Biochemist: The target is a DUF4404 family protein from Paracoccaceae: MPTQQLTSRMEHIRTRLAGPHNDIEGLHDAVQILIEDLKRHHDAVPTDLRMAVDELEAEILEAFHDNLPV

The starting minibinder is: SGDEEAAAARRARRRRKRKRNKRLAKKFVEKVKRKYPGEAAAIAEEVLAEEMEEEDDDDDDVDDGEVDASLIRIMNLIYERVSRYLARQ

Predicted structure:
Amino acid sequence: MPTQQLTSRMEHIRTRLAGPHNDIEGLHDAVQILIEDLKRHHDAVPTDLRMAVDELEAEILEAFHDNLPV
Amino acid sequence: SGDEEAAAARRARRRRKRKRNKRLAKKFVEKVKRKYPGEAAAIAEEVLAEEMEEEDDDDDDVDDGEVDASLIRIMNLIYERVSRYLARQ
Repeated sequence: MPTQQLTSRMEHIRTRLAGPHNDIEGLHDAVQILIEDLKRHHDAVPTDLRMAVDELEAEILEAFHDNLPV
Repeated sequence: SGDEEAAAARRARRRRKRKRNKRLAKKFVEKVKRKYPGEAAAIAEEVLAEEMEEEDDDDDDVDDGEVDASLIRIMNLIYERVSRYLARQ
């Protein structure tokens, strides 16, 4: 079961995810840290956080892809 | 100590970024395979496998810029190899 601190961090992350992604790489790193901490405490990783990681990774790859003709 | 914790945090961040970039390279190859199946797809997979193997052993004090440069280098290699093959067809 997640602690109050972990629950608060999840809500903060969800707020950042719903807002503008001004620092996509920083946001991705913060979500990954949260997921690692959830796993370390044997807590389930919510589906929305897993989907957010995939979405952020697609955004990051798209930024790199602009420098490639593929 | 605080300095040791800060250094460990920086190393952990670089490891996470490296792992993330491996996932990004795999996603890039999957995009290439969807667009160019057959031998072009095999070439993309070969380049990815070669580059991932070499980078798994690196756990030094590499800065974040060098981690991103490695990803860009891998994607450029894949693009160049695939493009060379396609130009010969």

Structural biologist: Every structure and outcome here is a computed prediction, with no laboratory measurement behind it.

Biochemist: What do the binder swaps K27Q, I72M and R81N do?

Structural biologist: They are predicted to impair binding, so the starting design stays our reference, the best so far. There, K27 in helix 1 rests against target E57, while in helix 3, I72 meets target F64 and R81 has no regular partner. The variant cannot be placed reliably, so its contacts are unknown.

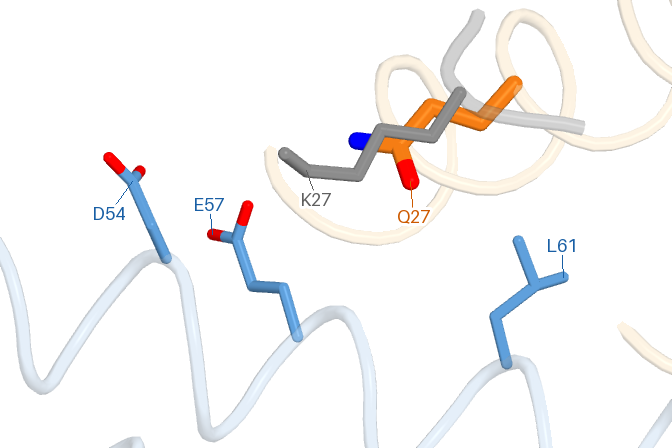
K27Q near target D54, E57 and L61, with the old side chain gray, the new one orange and target residues blue. Dashes in these pictures mark polar contacts in a single prediction; only those that persist from model to model count as bonds in the text.

Biochemist: What about E54L, I72Q and Y79H?

Structural biologist: This step is expected to enhance affinity and becomes the reference. In helix 3, Y79 lay against target P69; H79 instead meets target N67 and hydrogen-bonds to its backbone. Q72 still touches target F64, position 54 in helix 2 stays outside the interface, and binder F28, K31 and M75 gain contact with target D66. The hydrogen bond may help secure the target's loop, though no swap is isolated.

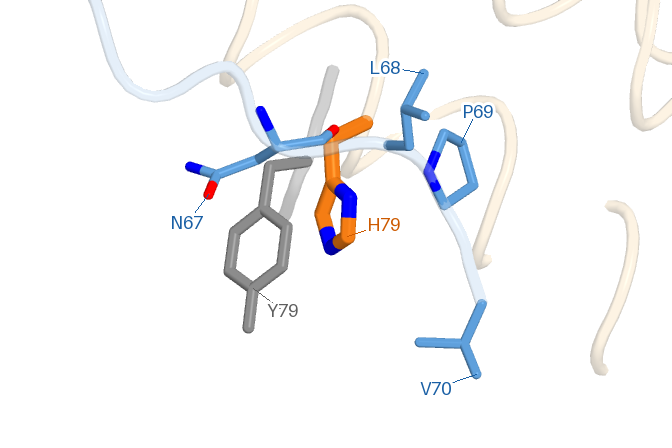
Y79H beside target N67, L68, P69 and V70.

Biochemist: And D68N, Q72E and H79Y?

Structural biologist: Together they are expected to reduce affinity, and the binder's position becomes uncertain. In helix 3, N68 removes a negative charge near target E25, but E72 adds one where glutamine met target F64. That charge, or losing histidine's backbone bond, might outweigh any relief.

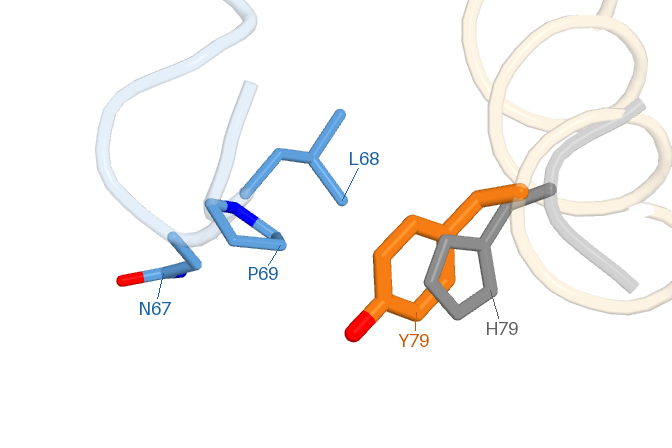
H79Y with target N67, L68 and P69.

Biochemist: How do F28L and Q72N fare?

Structural biologist: They are predicted to impair binding severely. In the reference, F28 in helix 1 lies against target D66 and L68, and Q72 against target F64. Both replacements are smaller and may fall short of those partners, although no dependable structure emerges to show it.

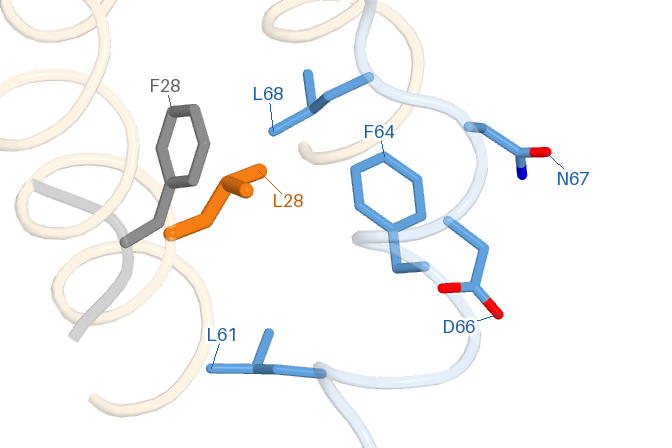
F28L among target L61, F64, D66 and L68.

Biochemist: What happens with K17A and Q72L?

Structural biologist: The pair is expected to reduce affinity sharply, leaving the complex unresolved. Alanine cannot keep the salt bridge from K17, in helix 1, to target E25. Leucine would seem a natural neighbor for target F64, but any benefit at binder position 72 is hidden in this pairing.

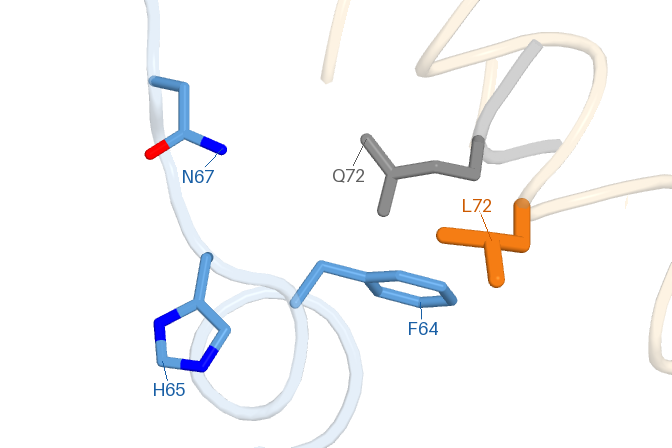
Q72L near target F64, H65 and N67.

Biochemist: Suppose the swaps are R20Q, Y36W and Q72T?

Structural biologist: That combination is predicted to impair binding. R20 in helix 1 forms a salt bridge with target E25 and touches target H28 and I60; glutamine meets only target H28 and Q32. Loop residue Y36 hydrogen-bonds to the backbone of target P69 and V70, whereas tryptophan just leans on target L68. Binder T72 and L71 both lose touch with target F64, so several losses could contribute.

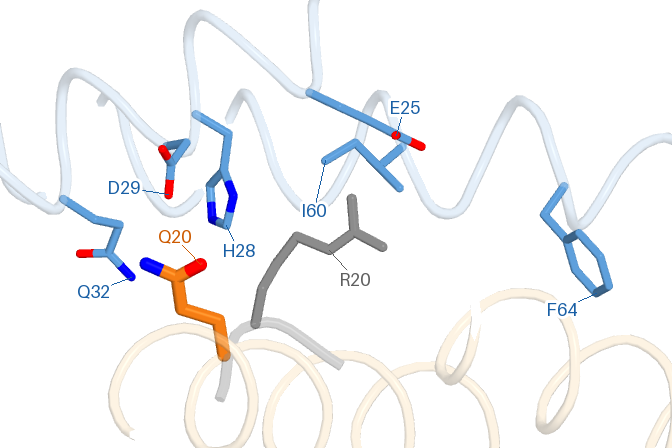
R20Q with target E25, H28, Q32 and I60.

Biochemist: And R20E with K31A?

Structural biologist: These are expected to reduce affinity greatly, with no trustworthy arrangement of the chains. E20 puts an acid where arginine paired with target E25, while A31 removes helix 1's salt bridges to target E62 and D66. Both plausibly spoil the charge match with this acidic surface.

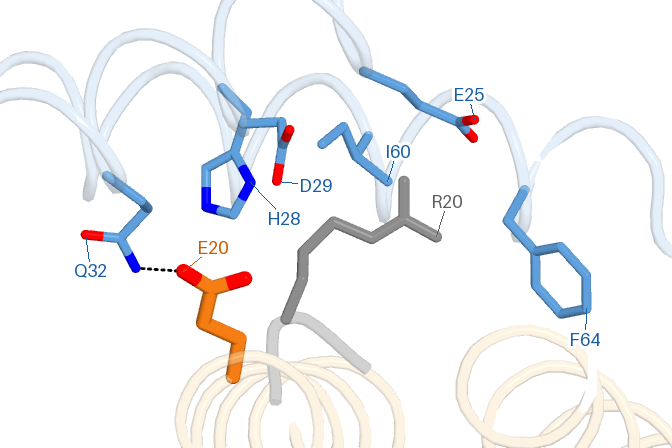
R20E near target E25, H28, D29 and I60.

Biochemist: What comes of K27R and D68N?

Structural biologist: They are predicted to improve binding, and both enter the reference. R27 keeps lysine's salt bridge to target D54 and also reaches target L61. Binder D68 sat close to the like charge of target E25; neutral N68 hydrogen-bonds to it and touches target F64. Relieved repulsion and arginine's longer reach are both reasonable explanations.

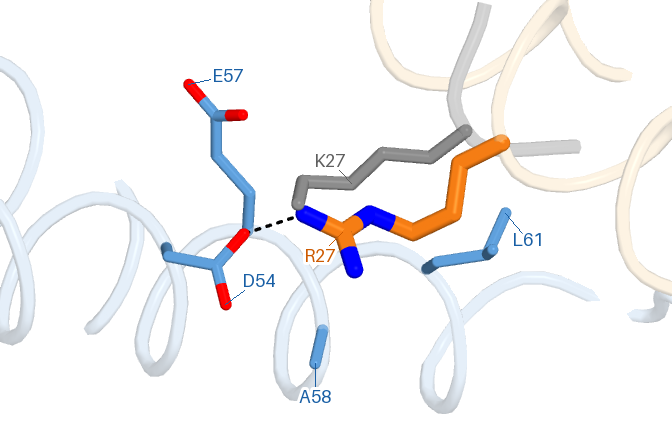
K27R beside target D54, E57, A58 and L61.

Biochemist: How about F28L, Y36I and L71K?

Structural biologist: This step is predicted to impair binding badly and yields no clear binding mode. It removes the F28 ring from target L61, D66 and L68, and Y36's hydrogen bonds to the target's loop. It also replaces helix 3's L71, which touches target F64, with a charge that is probably costly to bury.

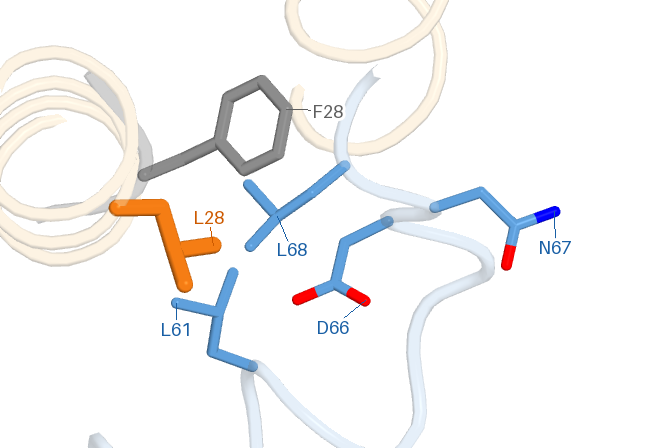
F28L laid onto the earlier design's pose, with target L61, D66 and L68.

Biochemist: What do M75L and H79R bring?

Structural biologist: They are expected to enhance affinity and are carried forward. In helix 3, M75 touched target L61, F64 and D66, while leucine keeps only F64. R79 trades the bond to target N67 for contact with target P69, and Q72's hydrogen bond shifts from the backbone of target H65 to that of F64. These contacts do not readily explain the gain.

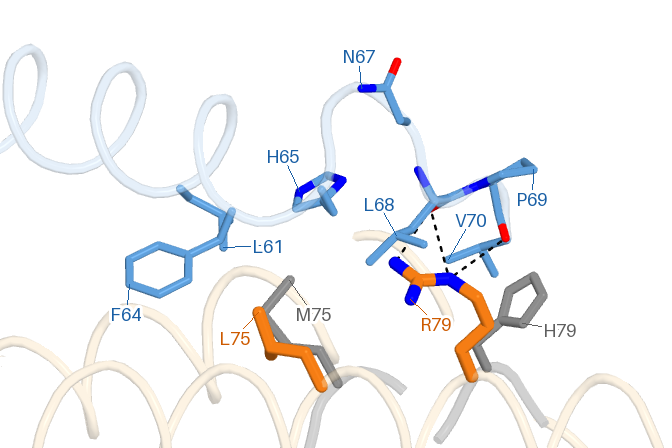
H79R and M75L with target L61, F64, N67 and P69.

Biochemist: And V32Q, D64E and R79H?

Structural biologist: The trio is predicted to improve binding and becomes the reference. Where arginine touched target P69, H79 now nestles against target L68 and P69 and hydrogen-bonds to the latter's backbone. Binder N76 also reaches that proline. Binder positions 32, in helix 1, and 64, in helix 3, have no lasting target contact before or after, though indirect effects remain possible.

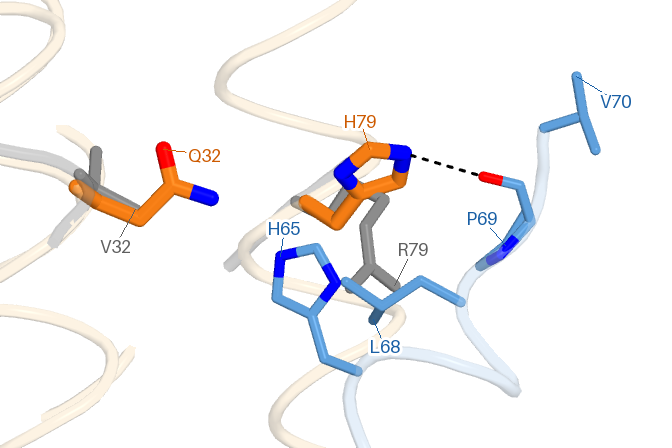
R79H and V32Q with target H65, L68, P69 and V70.

Biochemist: What follows from R20Y and N68L?

Structural biologist: They are expected to reduce affinity steeply. Both original residues engage target E25, R20 by a salt bridge and N68 by a hydrogen bond. The variant's placement is unreliable, but tyrosine lacks the charge and leucine the polar group, so that acid probably loses partners.

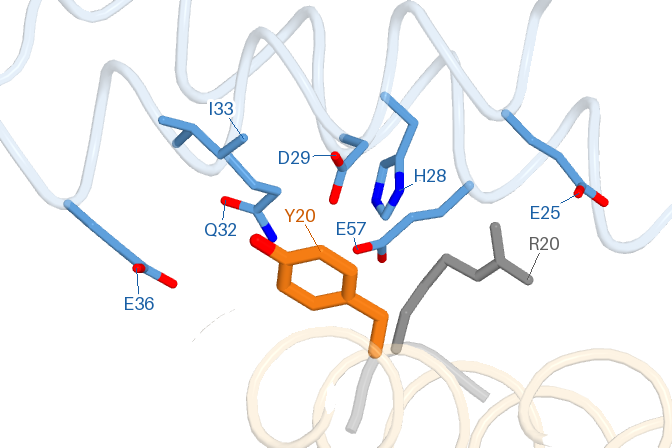
R20Y near target E25, H28, D29 and E57.

Biochemist: And R20Y paired with H79I?

Structural biologist: That is predicted to impair binding heavily, with no settled structure for the complex. Besides giving up arginine's bridge to target E25, it introduces a side chain unable to hydrogen-bond to target P69. The repeat casts suspicion on R20Y without isolating it.

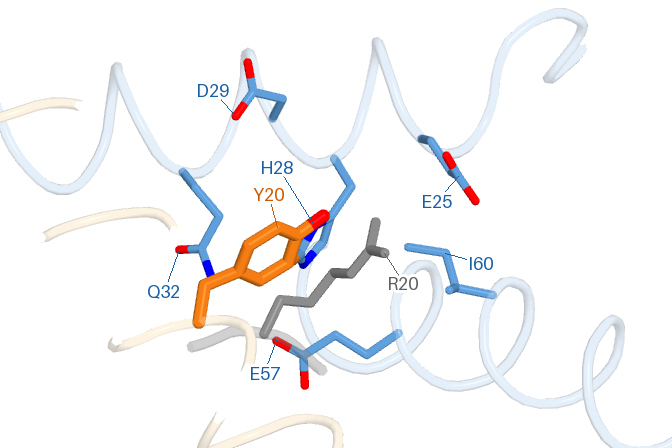
R20Y alongside target E25, H28, E57 and I60.

Biochemist: What about R20Y, L24Y and R27H together?

Structural biologist: These helix 1 swaps are expected to reduce affinity by a wide margin. L24 fits against target E57, I60 and L61, where tyrosine may be too bulky. Y20 and the mostly neutral H27 are poor substitutes in the bridges to target E25 and D54. That is inference, since the new contacts cannot be assigned.

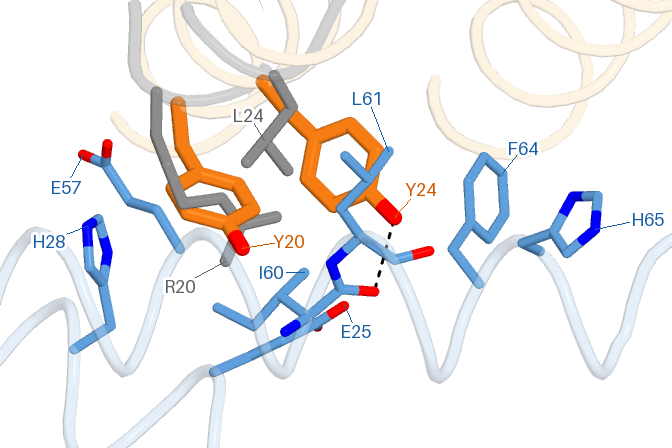
L24Y and R20Y among target E25, E57, I60 and L61.

Biochemist: How do R13E, L71A and L75A compare?

Structural biologist: They are predicted to impair binding drastically, leaving the docking in doubt. Both leucines press on target F64, and alanines would likely leave its ring poorly covered. R13 in helix 1 only grazes target D29, but glutamate there could repel it.

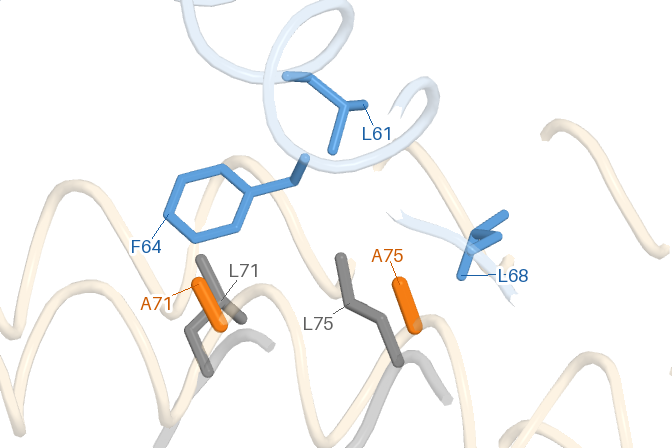
L75A and L71A laid onto the earlier design's pose, with target L61, F64 and L68.

Biochemist: And R20D, R27K and L71I?

Structural biologist: This set is expected to reduce affinity greatly and gives no firm picture of the interface. K27 retains the charge that suits target D54, and I71 the hydrophobicity that suits target F64. D20, a short acid replacing a partner of target E25, is the likeliest culprit, though the subtler swaps may matter too.

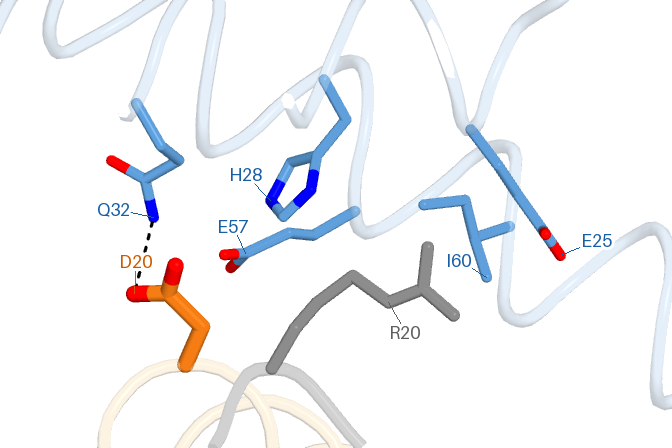
R20D near target E25, H28, E57 and I60.

Biochemist: What is the effect of R27N and N68V?

Structural biologist: They are predicted to impair binding severely. The shorter N27 hydrogen-bonds to target E57 but gives up arginine's contacts with target D54 and L61. V68 loses target E25 and F64. Binder K17 also loses its bridge to target E25, and R20 its contact with target E57 and I60, suggesting a wider loosening.

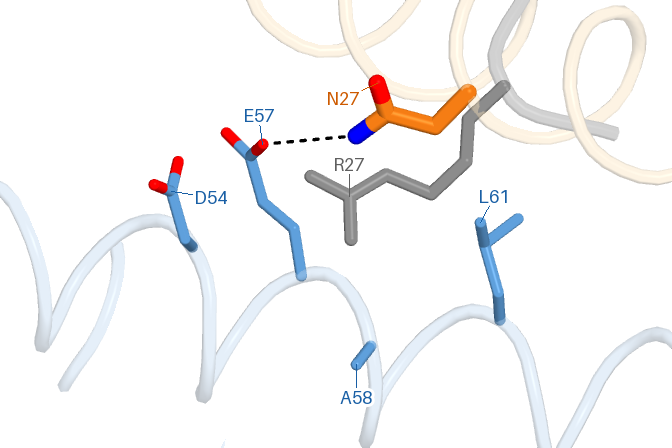
R27N beside target D54, E57, A58 and L61.

Biochemist: And R16A, R20W and Q72V?

Structural biologist: Those are expected to reduce affinity sharply, so the reference stands. In helix 1, R16 bridges to target D29 and touches target I33, while R20 bridges to target E25. Neither replacement is charged, and valine cannot make Q72's bond to the backbone of target F64. These losses probably add up, though the variant has no credible fit to inspect.

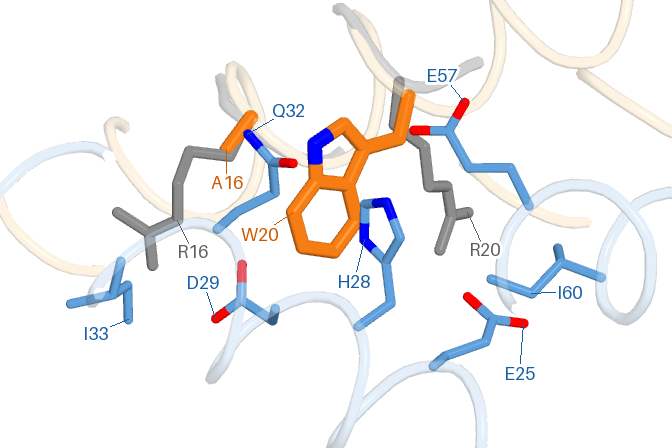
R20W and R16A laid onto the earlier design's pose, with target E25, H28, D29 and I33.

Biochemist: Which design is best overall?

Structural biologist: The current reference, with K27R, V32Q, E54L, D64E, D68N, I72Q, M75L and Y79H. It has a confidently modelled interface and is expected to enhance affinity greatly over the start: SGDEEAAAARRARRRRKRKRNKRLAKRFVEKQKRKYPGEAAAIAEEVLAEEMELEDDDDDDVDEGEVNASLQRILNLIHERVSRYLARQ

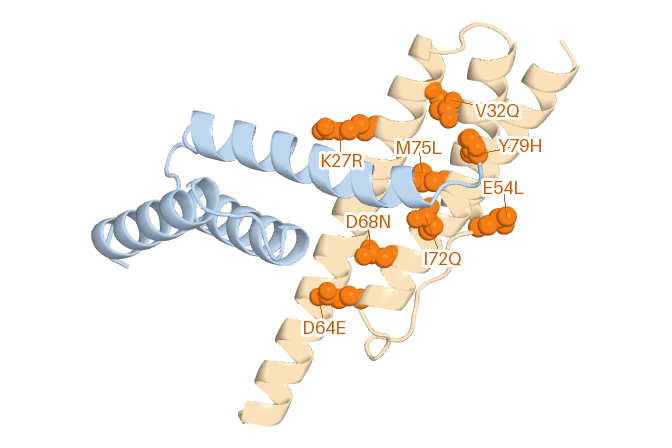
The whole final complex, with the target pale blue, the binder pale orange and side chains that differ from the start as orange spheres.

Biochemist: So what does this target want from a binder?

Structural biologist: The predictions favor long, positive side chains along helix 1 to meet the target's acids: R16 with D29, K17 and R20 with E25, R23 with E57, R27 with D54, and K31 with E62. They also favor substantial hydrophobic residues, with binder L24 and F28 covering target I60, L61 and L68, and binder L71 and L75 against target F64. Nearby, they prefer polar side chains that both pack and hydrogen-bond: N68 bonding to target E25, Q72 to the backbone of target F64, and H79 to the backbone of target P69.

They disfavor acids near target E25, stripping helix 1's positive charges, and shrinking or charging the hydrophobic contacts. Every step replacing binder R20 or Q72 is predicted to impair binding. Because the swaps always come in groups, the overall pattern is better supported than the role of any single residue.